The target is ribonuclease N1, a bacterial enzyme that cleaves RNA. The site in question is built mostly from loops, with a small contribution from the strands.

Target sequence: MARMAAIALLTVSAIGGPAHGYTRPYTPPESSTSTNREQASPTSVIPLSSLPVQAQDVHRRVLSGGPFRYRKDGDVFGNRERLLPRQTRGYYREYTVATPGERSRGARRLVCGGLLVKSPETCFYTADHYQSFQKIDPRR

The binder is a helical minibinder of 80 residues, which starts as: QPPMTEEEVKDAGKEVARLYGVLQQMKKEPEEEVSYELVLERLEGLISAIKESSPQAKEHKKEAEKIYKEVKELYEKAKQ

The two are predicted to dock like this:
Amino acid sequence: MARMAAIALLTVSAIGGPAHGYTRPYTPPESSTSTNREQASPTSVIPLSSLPVQAQDVHRRVLSGGPFRYRKDGDVFGNRERLLPRQTRGYYREYTVATPGERSRGARRLVCGGLLVKSPETCFYTADHYQSFQKIDPRR
Amino acid sequence: QPPMTEEEVKDAGKEVARLYGVLQQMKKEPEEEVSYELVLERLEGLISAIKESSPQAKEHKKEAEKIYKEVKELYEKAKQ
Repeated sequence: MARMAAIALLTVSAIGGPAHGYTRPYTPPESSTSTNREQASPTSVIPLSSLPVQAQDVHRRVLSGGPFRYRKDGDVFGNRERLLPRQTRGYYREYTVATPGERSRGARRLVCGGLLVKSPETCFYTADHYQSFQKIDPRR
Repeated sequence: QPPMTEEEVKDAGKEVARLYGVLQQMKKEPEEEVSYELVLERLEGLISAIKESSPQAKEHKKEAEKIYKEVKELYEKAKQ
């Protein structure tokens, strides 16, 4: 089906479909009553100032647009394990956090998401190569 | 469908203002990497969620539609 135009139309419809949860500012009050106990938001949030100095440096470099130390820094992060909040592909980007004494890239990463690369809406830290994340509070 | 609450109208207005700021930054720094599809998706969701239950809600929806058109024009130009 020709539809490359029709496919593009279908793709737009699928992207803008009403089933996408982030498309509704009118949120039922029920979400506030879920208590969000499972999110464990307070225990999953970490101050920027408490991270290794290398992570703080990478965060600064993200806000300035670089320069970055590794070729893969700034690459799209797919979030394929869905450990981070669901977002359209291209929202998350990954950056290497150097581990002192490590010859390889190591396992430490910053993952930031947003509409503008230099103005991320959120950043996360992993010390275990994307197996777990802590949400960064950049104001602390 | 119930009309939008006052808080929901206010939240929609905040999101319109934020997306307007994103549009202005895209114009100011065209070299900055941007996910056009994500910005458009956010605008589509916002537009579809706003009910025109008050003059303020109607205004917010109109503003969001204008922003959407401008972002789409920038996107088409970026594809060349």

All structures and binding effects described here come from computation, and none has been measured. Each round makes one substitution in the template, meaning the best design so far, and is judged against it.

Round 1. What does V39S, in the binder's second helix, do?

Result: It is predicted to weaken binding greatly, and the template stays. V39 rests against target L115, whereas the serine variant cannot be placed reliably on the target. A small polar side chain probably makes poor cover for that leucine.

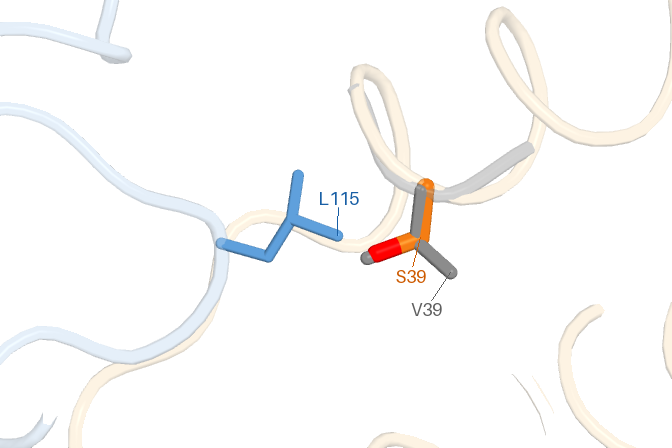
V39S beside target L115, with the old side chain in gray, the new one in orange and target residues in blue. In every panel, a dashed line is a polar contact in that particular model; the description keeps to bonds found in a majority of the models.

Round 2. How does R42S, one turn along the same helix, fare?

Result: Predicted binding is much weaker, so arginine remains. R42 lies against target L115 and forms a salt bridge with target E121. Serine has neither the reach nor the charge for these roles, which may be why no dependable binding pose emerges.

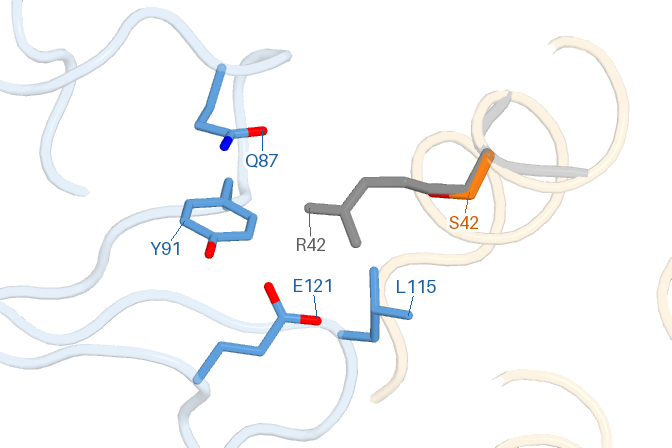
R42S with target Q87, Y91, L115 and E121.

Round 3. What follows from S48H, farther along the second helix?

Result: Binding is predicted to stay about the same, and the substitution is not kept. Neither serine nor histidine holds a lasting contact with the target. The binder shifts and its A49 meets target Y26, without evident benefit.

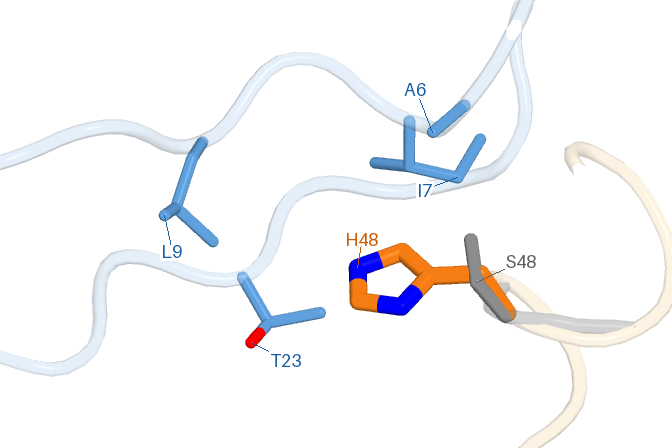
S48H with target A6, I7, L9 and T23.

Round 4. What is the effect of E8V, in the first helix?

Result: Predicted binding hardly changes, and the template stands. E8 only grazes target P25, and valine makes no stable contact in the shifted pose. There seems to be little to lose at this edge of the interface.

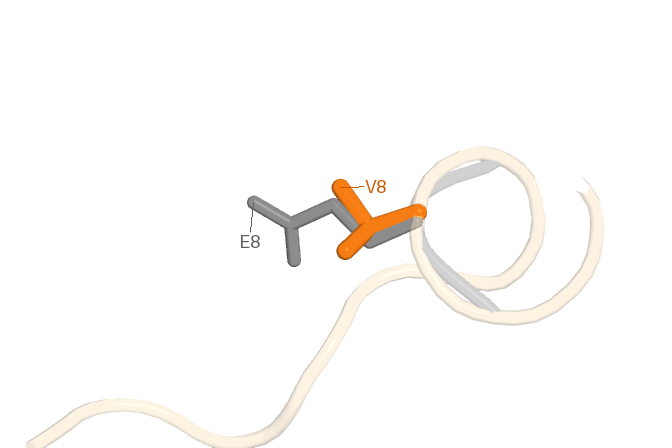
E8V, with no target residue near enough to be drawn.

Round 5. How does V34F, near the start of the second helix, compare?

Result: It is predicted to weaken binding and is set aside. V34 sits against target L116, but with phenylalanine the binder's placement becomes uncertain. Both side chains are hydrophobic, so the ring's size or shape is the likelier difficulty.

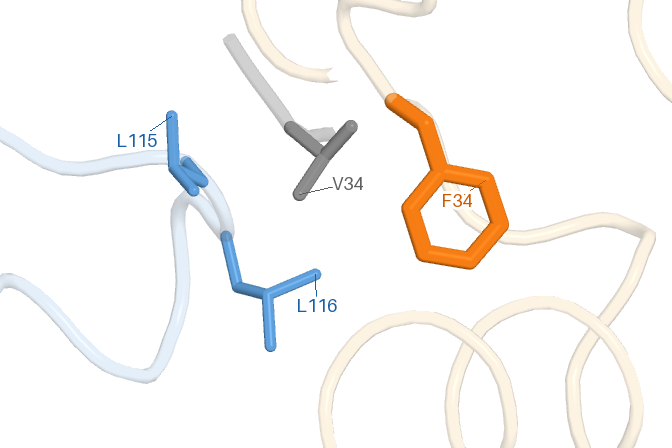
V34F beside target L115 and L116.

Round 6. What happens with R42L?

Result: Weaker binding is predicted, and R42 stays. The leucine variant has no trustworthy pose. In principle leucine could mimic arginine's packing against target L115, though not its salt bridge to target E121, which might explain a milder loss than with serine.

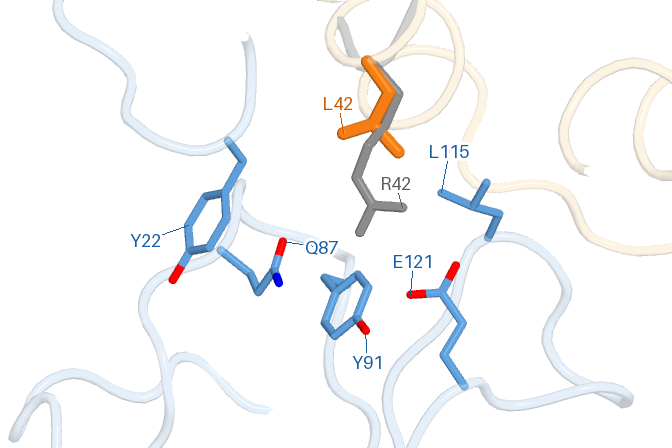
R42L with target Y22, Q87, Y91, L115 and E121.

Round 7. What does V34T do?

Result: It is predicted to strengthen binding greatly, and this variant becomes the template. Valine's packing against target L116 gives way to a hydrogen bond from threonine to target R93. Threonine has nearly valine's shape but adds a hydroxyl, so it plausibly supplies a polar partner without phenylalanine's bulk.

The pose also shifts. Binder M26 and E31 now meet target L116, binder E32 moves from target K118 to V117, and binder E33 loses its salt bridge to target R93 and its packing against V117. The gain may reflect this whole rearrangement.

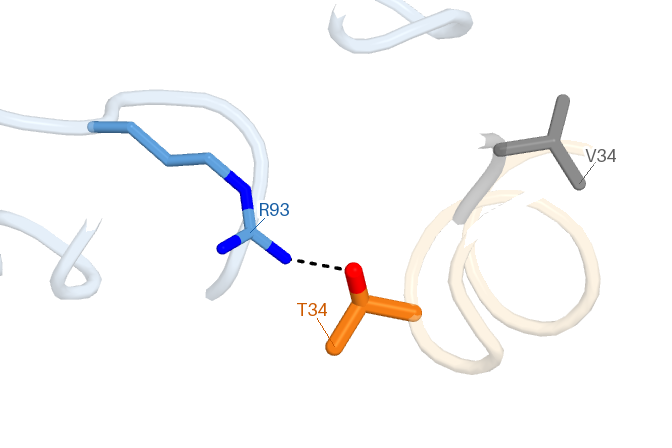
V34T beside target R93.

Round 8. How does E29K, in the loop between the first two helices, fare?

Result: Predicted binding falls sharply, so glutamate is retained. In the template, E29 forms a salt bridge with target K118. Lysine finds no steady partner, and its positive charge probably repels K118. As the binder moves, its R42 pairs with target E121, but binder M26, E32 and T34 lose their respective contacts with target L116, V117 and R93.

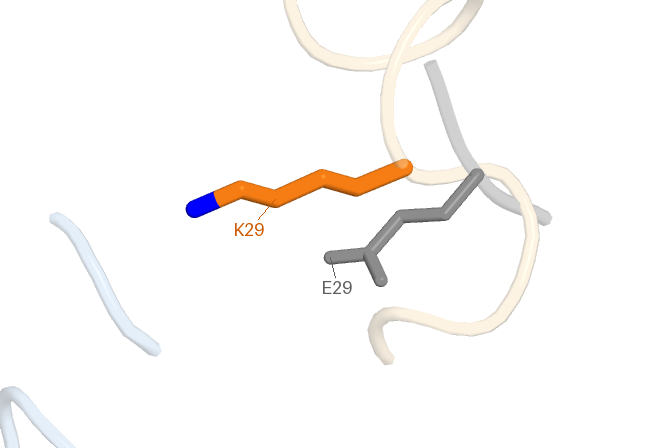
E29K, with no target residue within drawing range.

Round 9. What comes of S35Y, early in the second helix?

Result: This substitution is predicted to weaken binding severely and is dropped. The S35 hydroxyl forms a hydrogen bond with the backbone of target L115, while the tyrosine variant has no reliable placement. So close an approach to the main chain probably leaves little room for a ring.

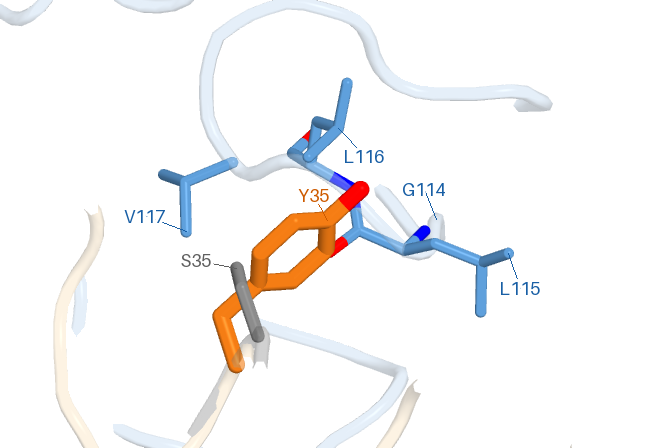
S35Y with target G114, L115, L116 and V117.

Round 10. What is the effect of R42Y?

Result: A large loss of binding is predicted, leaving the template as it is. In this template, R42 lies against target P29 and hydrogen bonds to target Q87. With tyrosine the pose is uncertain. Since serine and leucine also fall short, the position seems to favor arginine's combination of a long flexible stem and a charged tip.

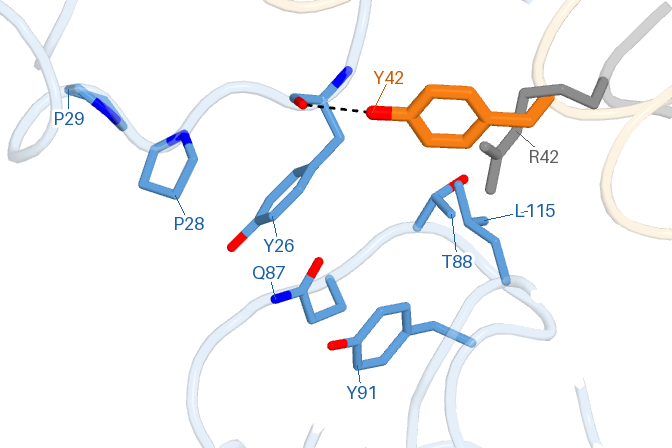
R42Y among target residues including Y26, P29, Q87 and L115.

Round 11. How does S35W compare with the template?

Result: Binding is expected to be far weaker, and serine stays. Tryptophan lacks the hydroxyl that reaches the backbone of target L115, and no convincing pose is found. As with tyrosine, crowding is a reasonable inference.

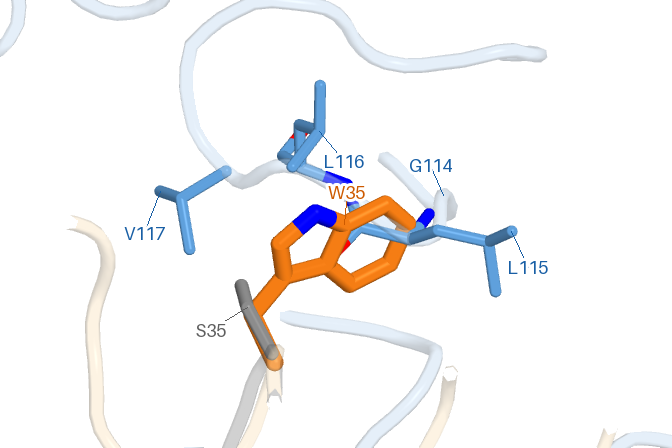
S35W with target G114, L115, L116 and V117.

Round 12. What happens with E8F, in the first helix?

Result: Predicted binding is essentially unchanged, and E8 is kept. Where glutamate only brushes target P25, phenylalanine settles against target Y26 in a shifted pose. Together with E8V, this suggests a tolerant position where an added contact need not bring an advantage.

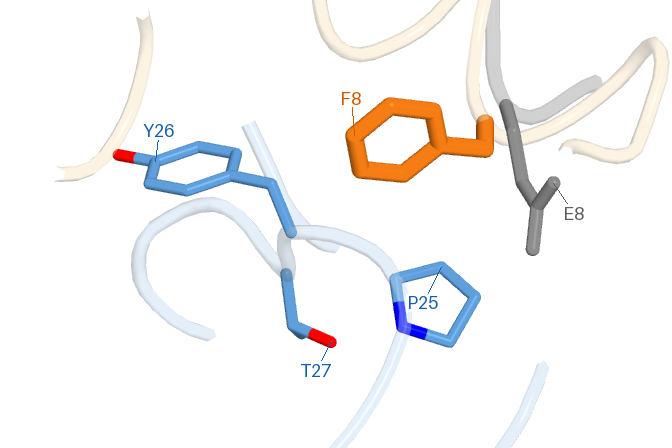
E8F beside target P25, Y26 and T27.

Round 13. What does E31Q, in the loop after the first helix, do?

Result: It is predicted to strengthen binding and joins V34T in the template. Glutamate and glutamine both lie against target L116, but a neutral amide may be easier than a charge to accommodate beside a leucine. The pose adjusts too, bringing binder L38 against target L115 and taking binder E41 off target T88, so the benefit may be partly indirect.

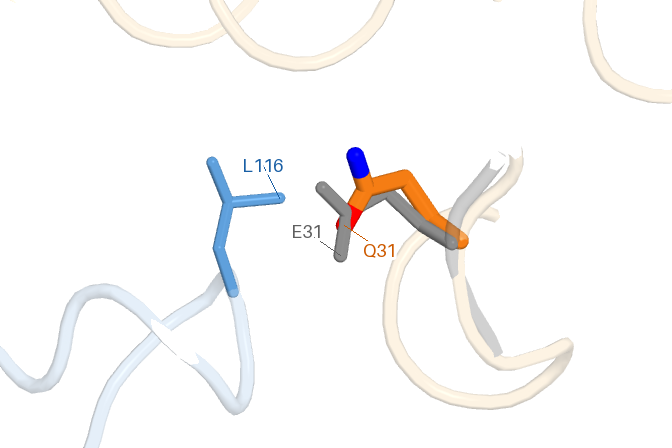
E31Q beside target L116.

Round 14. What follows from K66E, in the third helix?

Result: No real change in binding is predicted, and the substitution is not carried forward. Neither side chain engages the target consistently, although a shift returns binder E41 to target T88. Unlike the charge reversal at position 29, this one has no salt bridge with the target to break.

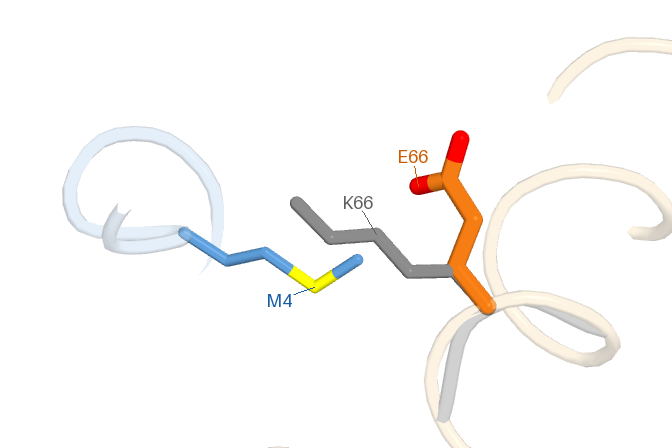
K66E with target M4.

Round 15. How does E15Y, in the first helix, fare?

Result: It is predicted to weaken binding, so the template holds. E15 both touches target Y26 and hydrogen bonds to it, whereas tyrosine keeps only the packing. In the shifted pose, binder R42 meets target L115 and binder L38 leaves target T88. The missing hydrogen bond is a likely contributor to the loss.

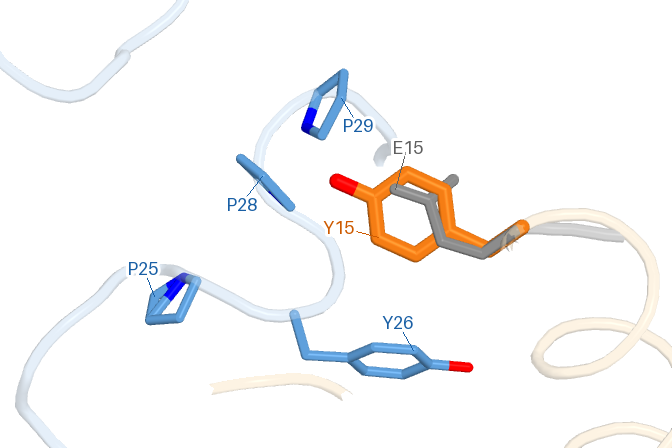
E15Y with target P25, Y26, P28 and P29.

Round 16. What is the effect of E15V?

Result: Predicted binding drops steeply, and glutamate remains. Valine keeps neither the hydrogen bond nor the packing with target Y26, and the binder adopts a different pose. Set beside the smaller loss with tyrosine, this suggests that both reach and hydrogen bonding matter here.

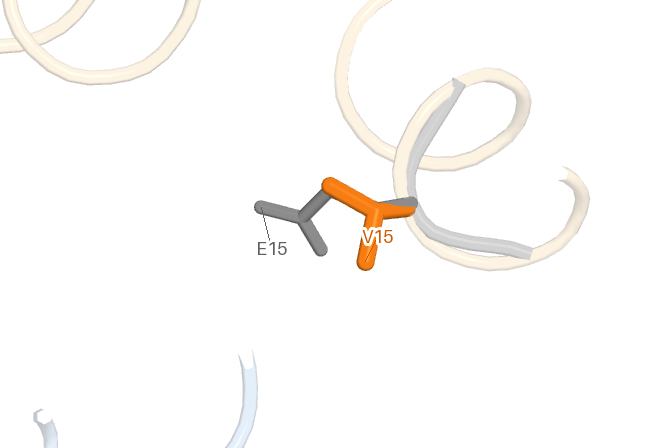
E15V, with no target residue close enough to show.

Round 17. What comes of L38S, in the second helix?

Result: Much weaker binding is predicted, and the variant is set aside. L38 fits against target T88 and L115. Serine forms a hydrogen bond to T88 but loses L115, and the binder sits differently on the target. The polar contact apparently cannot replace leucine's hydrophobic bulk.

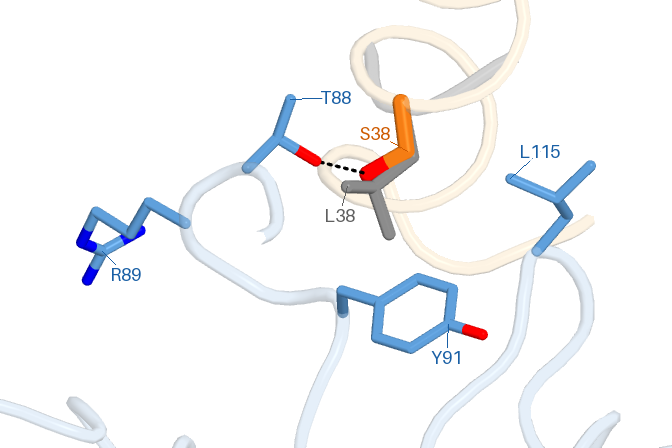
L38S with target T88, R89, Y91 and L115.

Round 18. What happens with L38I?

Result: It is predicted to weaken binding greatly, so leucine stays. Isoleucine touches target G90 in place of T88 and L115. Binder E32 trades its packing against target V117 for a salt bridge with target R93, and binder R42 meets target L115. Isoleucine matches leucine in size but branches closer to the backbone, so shape seems to matter as well as hydrophobicity.

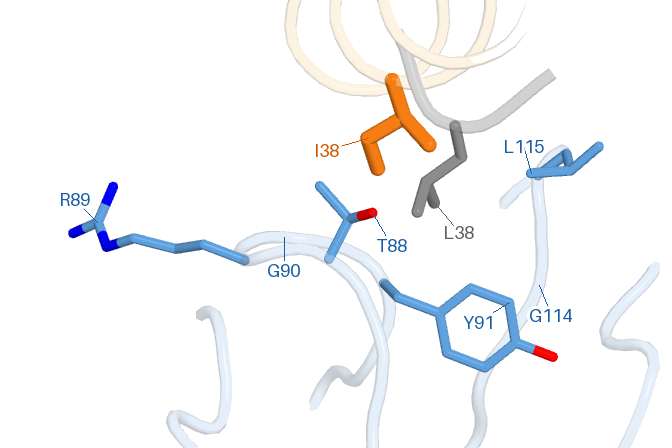
L38I among target T88, R89, G90, Y91, G114 and L115.

The best design overall is the template from round 13, which carries V34T and E31Q. It is predicted to bind far more strongly than the starting design, and its interface is modelled with confidence.

Final sequence: QPPMTEEEVKDAGKEVARLYGVLQQMKKEPQEETSYELVLERLEGLISAIKESSPQAKEHKKEAEKIYKEVKELYEKAKQ

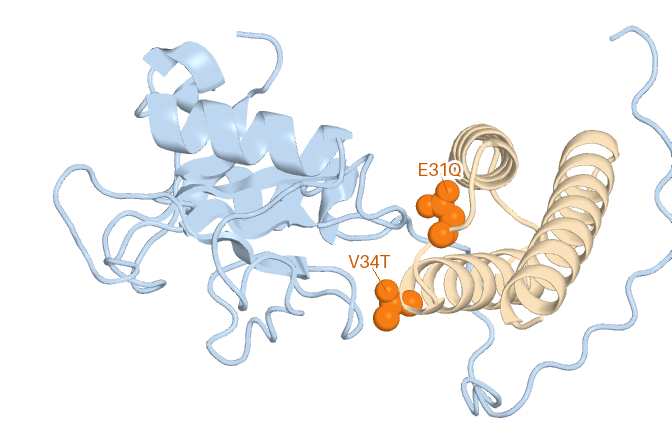
The final complex, with the target in pale blue, the binder in pale orange and the side chains from V34T and E31Q as orange spheres.

The predictions favor a binder that covers the target's hydrophobic loop residues L115, L116 and V117. Binder L38 and V39 cover L115, binder V22, Q25, M26 and Q31 gather around L116, and binder E32 lies against V117. Among the side chains tried, position 38 does best with leucine, position 39 with valine and position 31 with neutral glutamine.

Around this patch, they favor well-placed polar groups on the binder: a compact threonine at 34 for target R93, a small serine at 35 for the backbone of target L115, and glutamates at 29 and 15 for target K118 and Y26. Arginine is preferred at 42, although its partners vary with the pose and it ends up against target P29. Binder R18 pairs with target E121, and binder L46 and A49 rest against target Y26, but these positions are untested.

The predictions disfavor aromatic rings at binder positions 15, 34, 35 and 42, serine at 38, 39 and 42, and a positive charge at 29. Valine at 15, isoleucine at 38 and leucine at 42 also lower predicted binding, while the substitutions tried at 8, 48 and 66 make little difference. What they favor overall is closely fitted packing on the target's leucines, bordered by matching charges and hydrogen bonds.